Side-chain replacements in a minibinder against a PadR regulator

The target is a transcription regulator PadR N-terminal domain-containing protein from Bacillota.

Target sequence: MDTIPLSYANFLILWVLQTPSHGYEIMKNITEKTKKNVTIGPATIYRSLSYYQENGYIDLISEMDNKKKYKLTASGKELLNKQIEFLTLLYDMTEQERK

Starting binder: GLSEKDLIKAGFDEEDAKDYLDVFSGEYTVEDAKDFIQDYLYEQDDFEKYRKIFLRLREKFAEGDSAKSKQRVEIVDYAIKRAEEKIAQQ

Predicted complex (target, then binder):
């Protein structure tokens, strides 16, 4: 069941897939963009991709030389946006105390 | 069992050794392991280097008779085949 909050891995996979990508690229981009604060192993990445594809959150758009490239579906974008809204709520909550 | 040191000895750098330790952990399906290897090799240039690494690992994995050892051999045989195909395409 895909309710918020998403795990870090599941959120970041969707976030990276705003640009169509291969699984290995997703894994590396997560590490780089989070400055190694989040490192997700290959088992987690490929399992999540399979799950998201089966549930209609991502689509396979090419498979050249047996390399799979994915993109977000409309449902995937909606799930991503719900998570971003939740993160914004959390951020605003903490900012009130800092101001 | 298999260690990060074993993978480095075979020829992987530290980052790749960590990834391949996870790939050979037994928590991966064989199909997911193959998907990783397809994507990994697609991004590489020196396929002969990786063919040799996988051959060394195959020799090590073939020493065992467990289900995990057989799974690792199946994965690495796929990796060798893919590396050889890439060499032939150059």
């Amino acid at each position: 069941m895909d309710t918020i909050p998403l795990s870090y891995a599941n959120f970041l996979i969707l976030w990276v897939l705003q640009t169509p990508s291969h699984g290995y690229e997703i894994m590396k981009n997560i590490t780089e963009k989070t400055k190694k604060n989040v490192t997700i192993g290959p088992a987690t990445i490929y399992r999540s991709l399979s799950y998201y594809q089966e549930n209609g959150y991502i689509d396979l758009i090419s498979e050249m030389d047996n390399k799979k490239k994915y993109k977000l579906t409309a449902s995937g974008k909606e799930l991503l946006n719900k998570q971003i809204e939740f993160l914004t709520l959390l951020y605003d909550m903490t900012e009130q105390e800092r101001k | 069992g298999l260690s990060e040191k074993d993978l480095i000895k075979a020829g992987f750098d530290e980052e790749d050794a960590k990834d391949y330790l996870d790939v050979f952990s037994g928590e991966y399906t064989v199909e997911d392991a193959k998907d990783f290897i397809q994507d990994y090799l697609y991004e590489q240039d020196d396929f002969e280097k990786y063919r040799k690494i996988f051959l060394r690992l195959r020799e090590k994995f073939a020493e065992g008779d467990s289900a995990k050892s057989k799974q690792r051999v199946e994965i690495v045989d796929y990796a060798i085949k893919r590396a050889e195909e890439k060499i032939a395409q150059q």

All structures and outcomes here are computed predictions, and none is confirmed by experiment.

Q: In binder helix 2, Glu15 forms a salt bridge with target Lys28, while Asp22 touches target Pro42 and hydrogen-bonds to Ala43's backbone. How do glutamate 15 to aspartate and aspartate 22 to leucine affect predicted binding?

A: Negatively, with no reliable placement on the target. The shorter acid may miss the lysine, and leucine's side chain cannot hydrogen-bond.

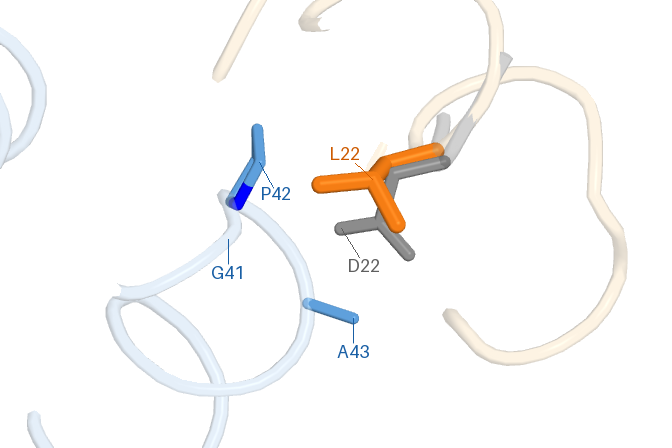
Aspartate 22 to leucine, overlaid on the incumbent's pose, with the old side chain gray, the new orange, and target Gly41, Pro42 and Ala43 blue. These views use one predicted model apiece and draw its polar contacts as dashes; the description keeps to bonds found in a majority of the models.

Q: In binder helix 3, Phe36 nestles among target Tyr24, Met27, Pro42 and Tyr46. Binder Asp39 touches target Tyr24 and Lys67 and hydrogen-bonds to Tyr46 and Gly23's backbone. Would ordering phenylalanine 36 to tyrosine with aspartate 39 to tyrosine give a better binder?

A: No, a worse one is predicted, its position uncertain. A buried hydroxyl or lost hydrogen bonds could be responsible.

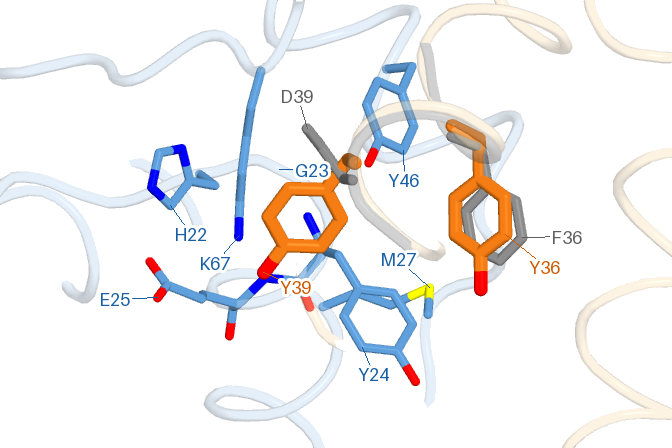
Phenylalanine 36 and aspartate 39 to tyrosine, overlaid on the incumbent's pose near target Gly23, Tyr24 and Tyr46.

Q: Binder Arg82, in helix 5, hydrogen-bonds to target Asp65's backbone. Does arginine 82 to lysine, with phenylalanine 36 to tryptophan at the hydrophobic patch, belong under stronger, weaker or unchanged?

A: Weaker, by prediction, and no convincing complex forms. Tryptophan may be too bulky, or lysine may lose the bond.

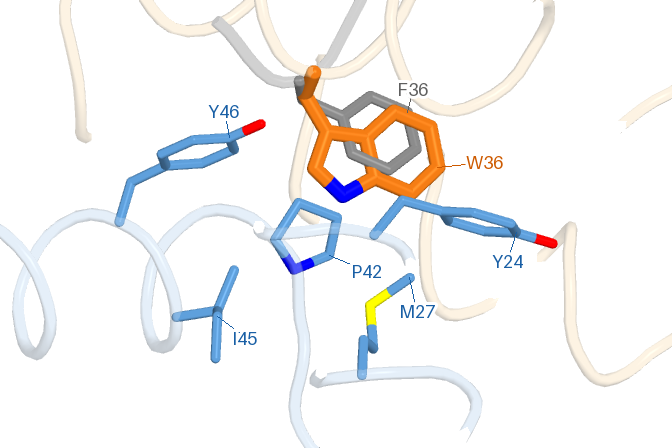
Phenylalanine 36 to tryptophan among target Tyr24, Met27, Pro42 and Tyr46.

Q: Tyr28, in a binder loop, rests on target Pro42 and Ala43 and hydrogen-bonds to the proline's backbone. Does tyrosine 28 to tryptophan gain or lose affinity?

A: It loses predicted affinity. Its contacts are uncertain, but the larger ring may not fit.

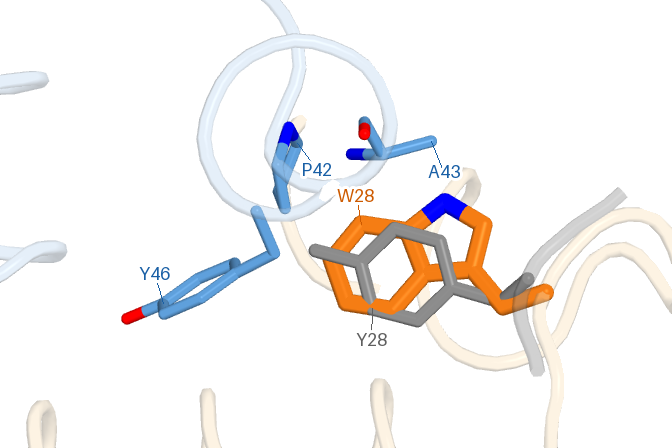
Tyrosine 28 to tryptophan beside target Pro42, Ala43 and Tyr46.

Q: Binder Asp19, in helix 2, pairs with target Lys28 and touches Pro42. Binder Glu43, in helix 3, pairs with target Lys67, touches Tyr24 and lies near like-charged Glu25. What is the impact of aspartate 19 to leucine, phenylalanine 36 to glutamate and glutamate 43 to tyrosine?

A: Negative, the prediction says, leaving no dependable binding arrangement. Removing two salt bridges and putting charge into a hydrophobic patch are both plausible costs.

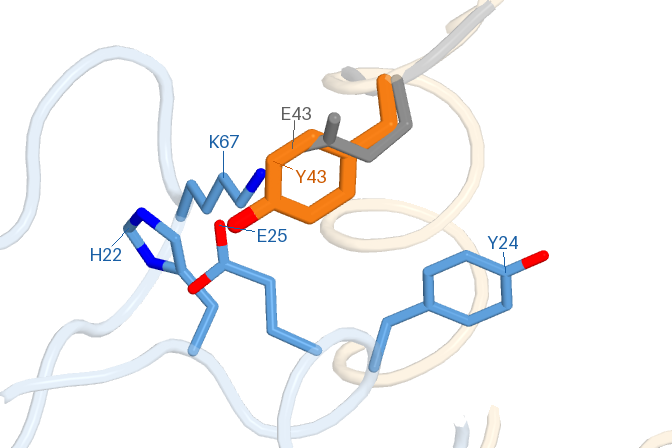
Glutamate 43 to tyrosine, overlaid on the incumbent's pose near target Tyr24, Glu25 and Lys67.

Q: Binder Tyr40, in helix 3, leans against target Tyr24. Would tyrosine 40 to leucine improve on the incumbent?

A: No, it is expected to bind worse and cannot be placed reliably. The target's ring may prefer a broad aromatic partner.

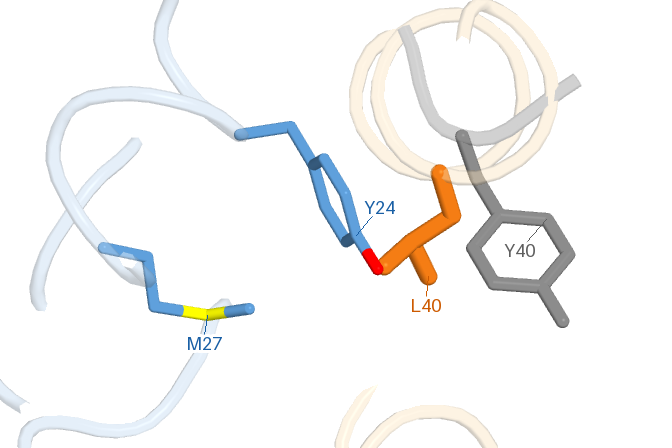
Tyrosine 40 to leucine, overlaid on the incumbent's pose near target Tyr24 and Met27.

Q: Phenylalanine 36 to alanine removes the binder's ring from the hydrophobic patch. Stronger, weaker or unchanged?

A: About unchanged in prediction, so the start remains the incumbent. Ala36 still touches target Pro42 and Tyr46, while binder Tyr20 now reaches target Met27 and Pro42, perhaps compensating.

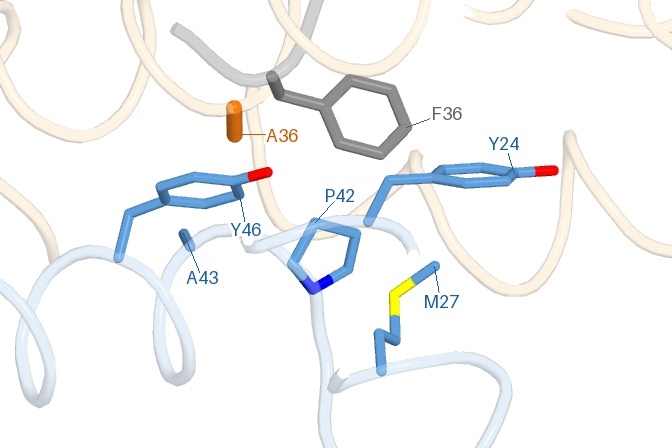
Phenylalanine 36 to alanine among target Tyr24, Met27, Pro42 and Tyr46.

Q: Back at the binder loop facing target Pro42 and Ala43, does tyrosine 28 to leucine gain or lose affinity?

A: It gains predicted affinity and becomes the incumbent. Leucine keeps only the Ala43 contact, but binder Glu27 pairs with target Arg47, binder Asp32 hydrogen-bonds to target Ser50, and binder Asp39 presses against target Tyr46. A smaller residue may let these neighbours settle closer.

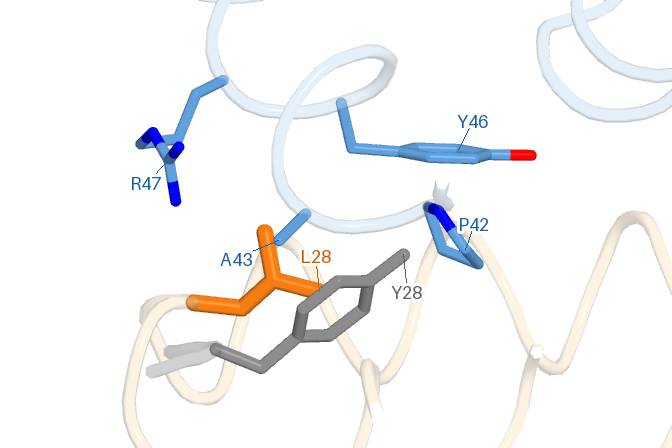
Tyrosine 28 to leucine beside target Pro42, Ala43 and Arg47.

Q: Binder Asp22 and Asp39 hydrogen-bond to the target's backbone, and binder Tyr42, in helix 3, touches target Asp65 and Lys67. How do aspartate 22 to isoleucine, aspartate 39 to tryptophan and tyrosine 42 to lysine affect binding?

A: Very negatively in prediction, with no trustworthy complex. Lost hydrogen bonds, crowding and repulsion from target Lys67 could each contribute.

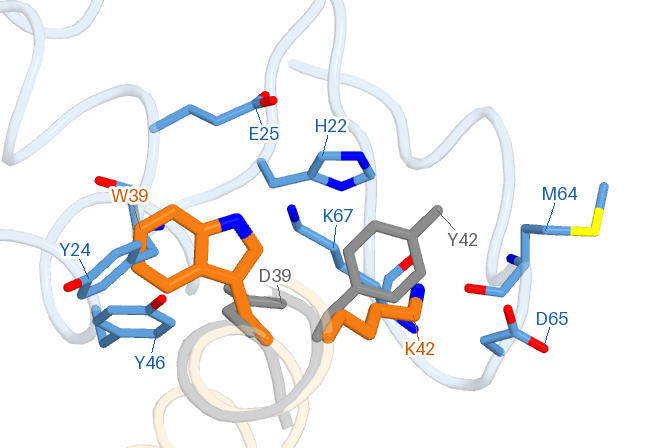
Aspartate 39 to tryptophan and tyrosine 42 to lysine, overlaid on the incumbent's pose near target His22, Tyr46, Asp65 and Lys67.

Q: Binder Asp16, in helix 2, only grazes target Tyr24. Would ordering aspartate 16 to tyrosine give a better binder?

A: No, a roughly equivalent one is predicted, and Asp16 stays. Tyrosine also just brushes Tyr24, suggesting a peripheral position. Elsewhere, binder Glu27 loses its salt bridge and binder Glu43 escapes target Glu25.

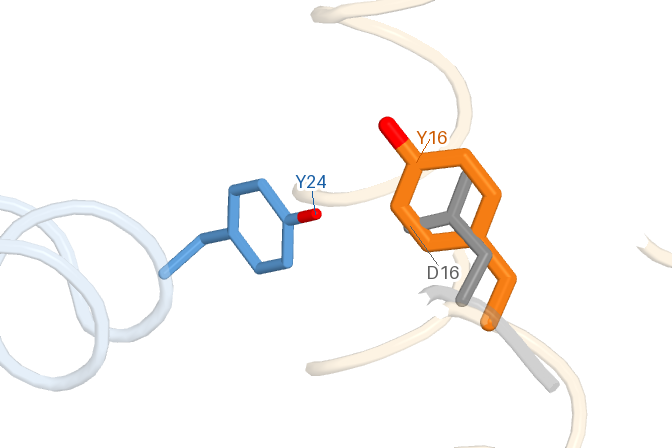
Aspartate 16 to tyrosine beside target Tyr24.

Q: Binder Asp39 now touches target His22 and Tyr46, hydrogen-bonding to the latter and to Gly23's backbone. Which bin takes aspartate 39 to alanine: stronger, weaker or unchanged?

A: Stronger, as computed, and it joins Leu28 in the incumbent. Alanine fits against target His22 and Tyr24, while binder Glu31 and Asp32 replace Asp35 as salt-bridge partners of target Lys68. Burying less charge may outweigh the lost hydrogen bonds.

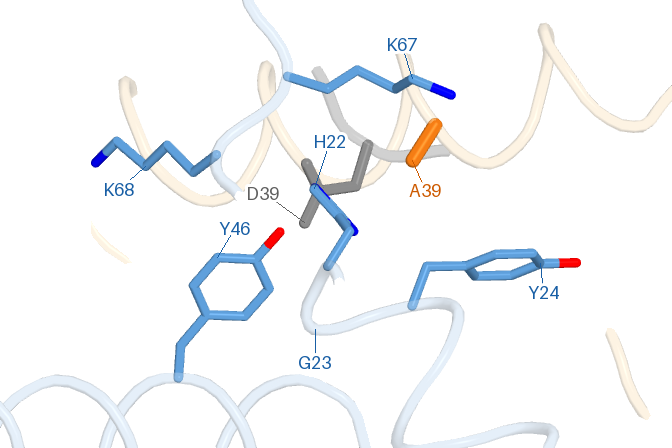
Aspartate 39 to alanine among target His22, Gly23, Tyr24 and Tyr46.

Q: Along helix 3, binder Glu31 and Asp32 pair with target Lys68, the latter also touching target Tyr46. Binder Asp35 touches that lysine and hydrogen-bonds to target His22 and Tyr46. Does combining glutamate 31 to aspartate, aspartate 32 to glutamate and aspartate 35 to glutamate gain or lose affinity?

A: It loses modelled affinity. Those salt bridges and hydrogen bonds disappear although charge is conserved, so side-chain length probably matters.

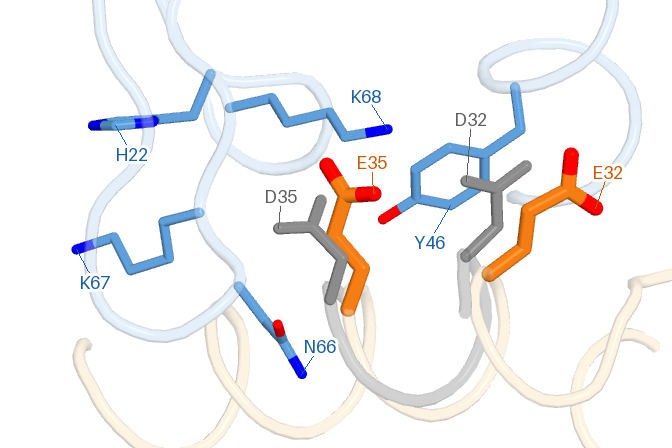
Aspartates 32 and 35 to glutamate near target His22, Tyr46 and Lys68.

Q: What is the impact of aspartate 32 to leucine, where the binder meets target Tyr46 and Lys68?

A: Strongly negative for predicted binding. Leucine touches target Tyr46 and Arg47, but binder positions 31 and 32 both lose their bridges to target Lys68. New bridges from binder Asp35 and Glu43 apparently cannot compensate.

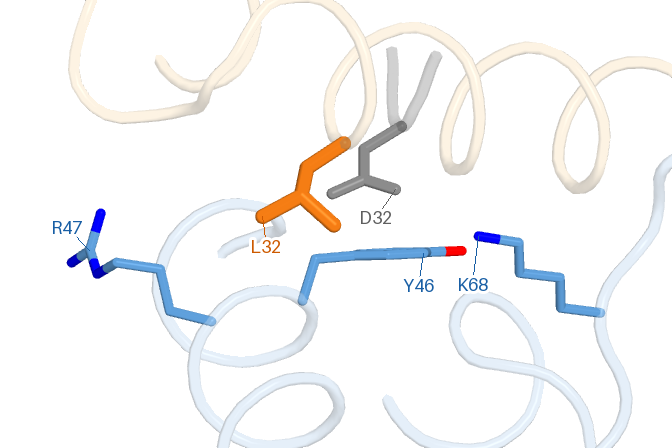
Aspartate 32 to leucine near target Tyr46, Arg47 and Lys68.

Q: Binder Gln38, in helix 3, hydrogen-bonds to target Asp65's backbone, and binder Ala39 touches target His22 and Tyr24. Would glutamine 38 to asparagine and alanine 39 to aspartate, together with aspartate 32 to leucine, give a better binder?

A: Yes, by prediction, and all three carry forward. Leu32 lies across target Tyr46, Arg47 and Ser50, and binder Asn38 touches target Asn66. Binder Asp39 hydrogen-bonds to target Tyr46 and the Gly23 and Tyr24 backbones. Since Leu32 alone does far worse, its companions may seat the helix differently.

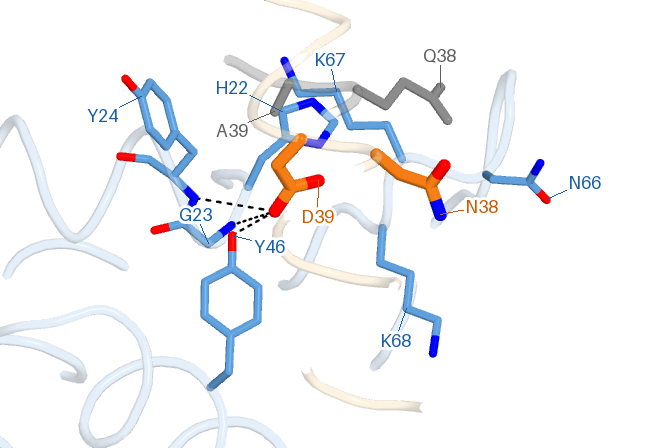
Alanine 39 to aspartate and glutamine 38 to asparagine near target Gly23, Tyr24, Tyr46 and Asn66.

Q: Binder Tyr40 and Tyr42 rest on target Tyr24 and Lys67, respectively. Is tyrosine 40 to tryptophan with tyrosine 42 to glycine stronger, weaker or unchanged?

A: Stronger in prediction, and both enter the incumbent. Tryptophan keeps the Tyr24 contact, glycine scarcely reaches Lys67, and binder Phe36 gains target Met27, though binder Asp19 loses its salt bridge. A broader ring or relieved crowding could explain the gain.

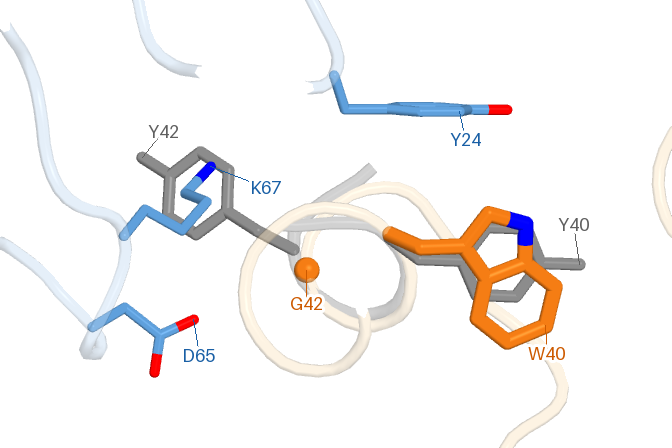
Tyrosine 40 to tryptophan and tyrosine 42 to glycine near target Tyr24, Asp65 and Lys67.

Q: Binder Asp35 touches target Tyr46 and forms a salt bridge with Lys68. Does aspartate 35 to leucine gain or lose affinity?

A: It loses a great deal of predicted affinity. Leucine touches both residues but cannot pair with the lysine, suggesting that the charge matters.

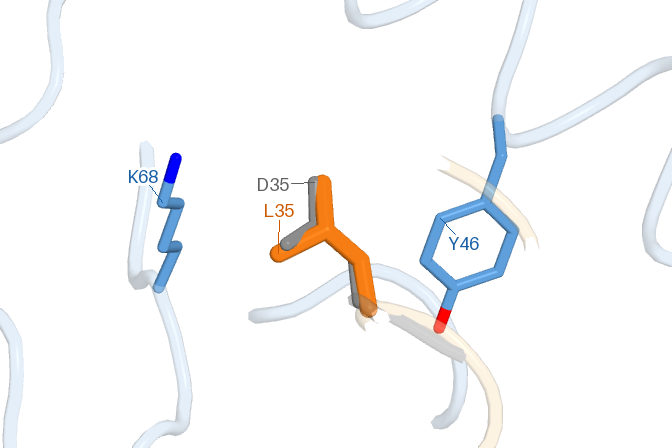
Aspartate 35 to leucine beside target Tyr46 and Lys68.

The best design carries Leu28, Leu32, Asn38, Trp40 and Gly42. It has a confidently modelled interface and is predicted to bind far better than the start.

Final sequence: GLSEKDLIKAGFDEEDAKDYLDVFSGELTVELAKDFINDWLGEQDDFEKYRKIFLRLREKFAEGDSAKSKQRVEIVDYAIKRAEEKIAQQ

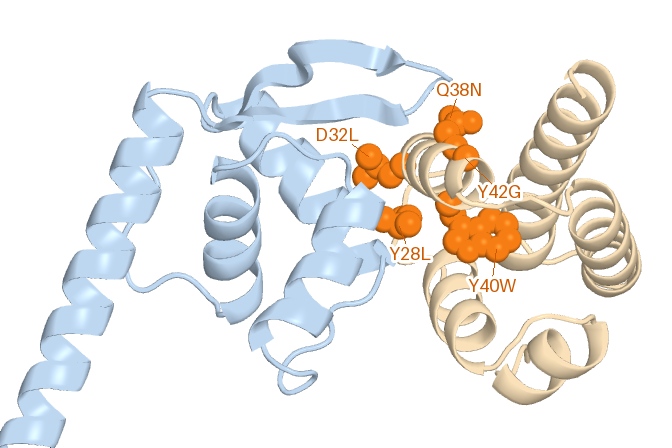
The final complex, target pale blue and binder pale orange, with side chains that differ from the start as orange spheres.

The predictions favor an interface carried by binder helix 3: an aromatic at 40 against target Tyr24, aspartate at 35 for target Lys68, and phenylalanine at 36 in the hydrophobic patch, though alanine is tolerated there. Binder positions 32, 38 and 39 are best chosen together. Alanine at 39 helps alongside Asp32 and Gln38, but Leu32, Asn38 and Asp39 do better as a set. Glycine suits 42 in company with Trp40.

Around this core, they favor leucine at binder position 28 and retain binder Asp22 at target Ala43's backbone, acids facing target Lys28, Arg47 and Lys67, and bases facing target Asp65. They disfavor binder Trp28, Leu35, Leu40, Leu32 without its companions, and changing the lengths of the acids at 31, 32 and 35 together. Larger or charged residues at 36, aromatics at 39 and hydrophobics at 22 also look best avoided, though these appear only in combinations.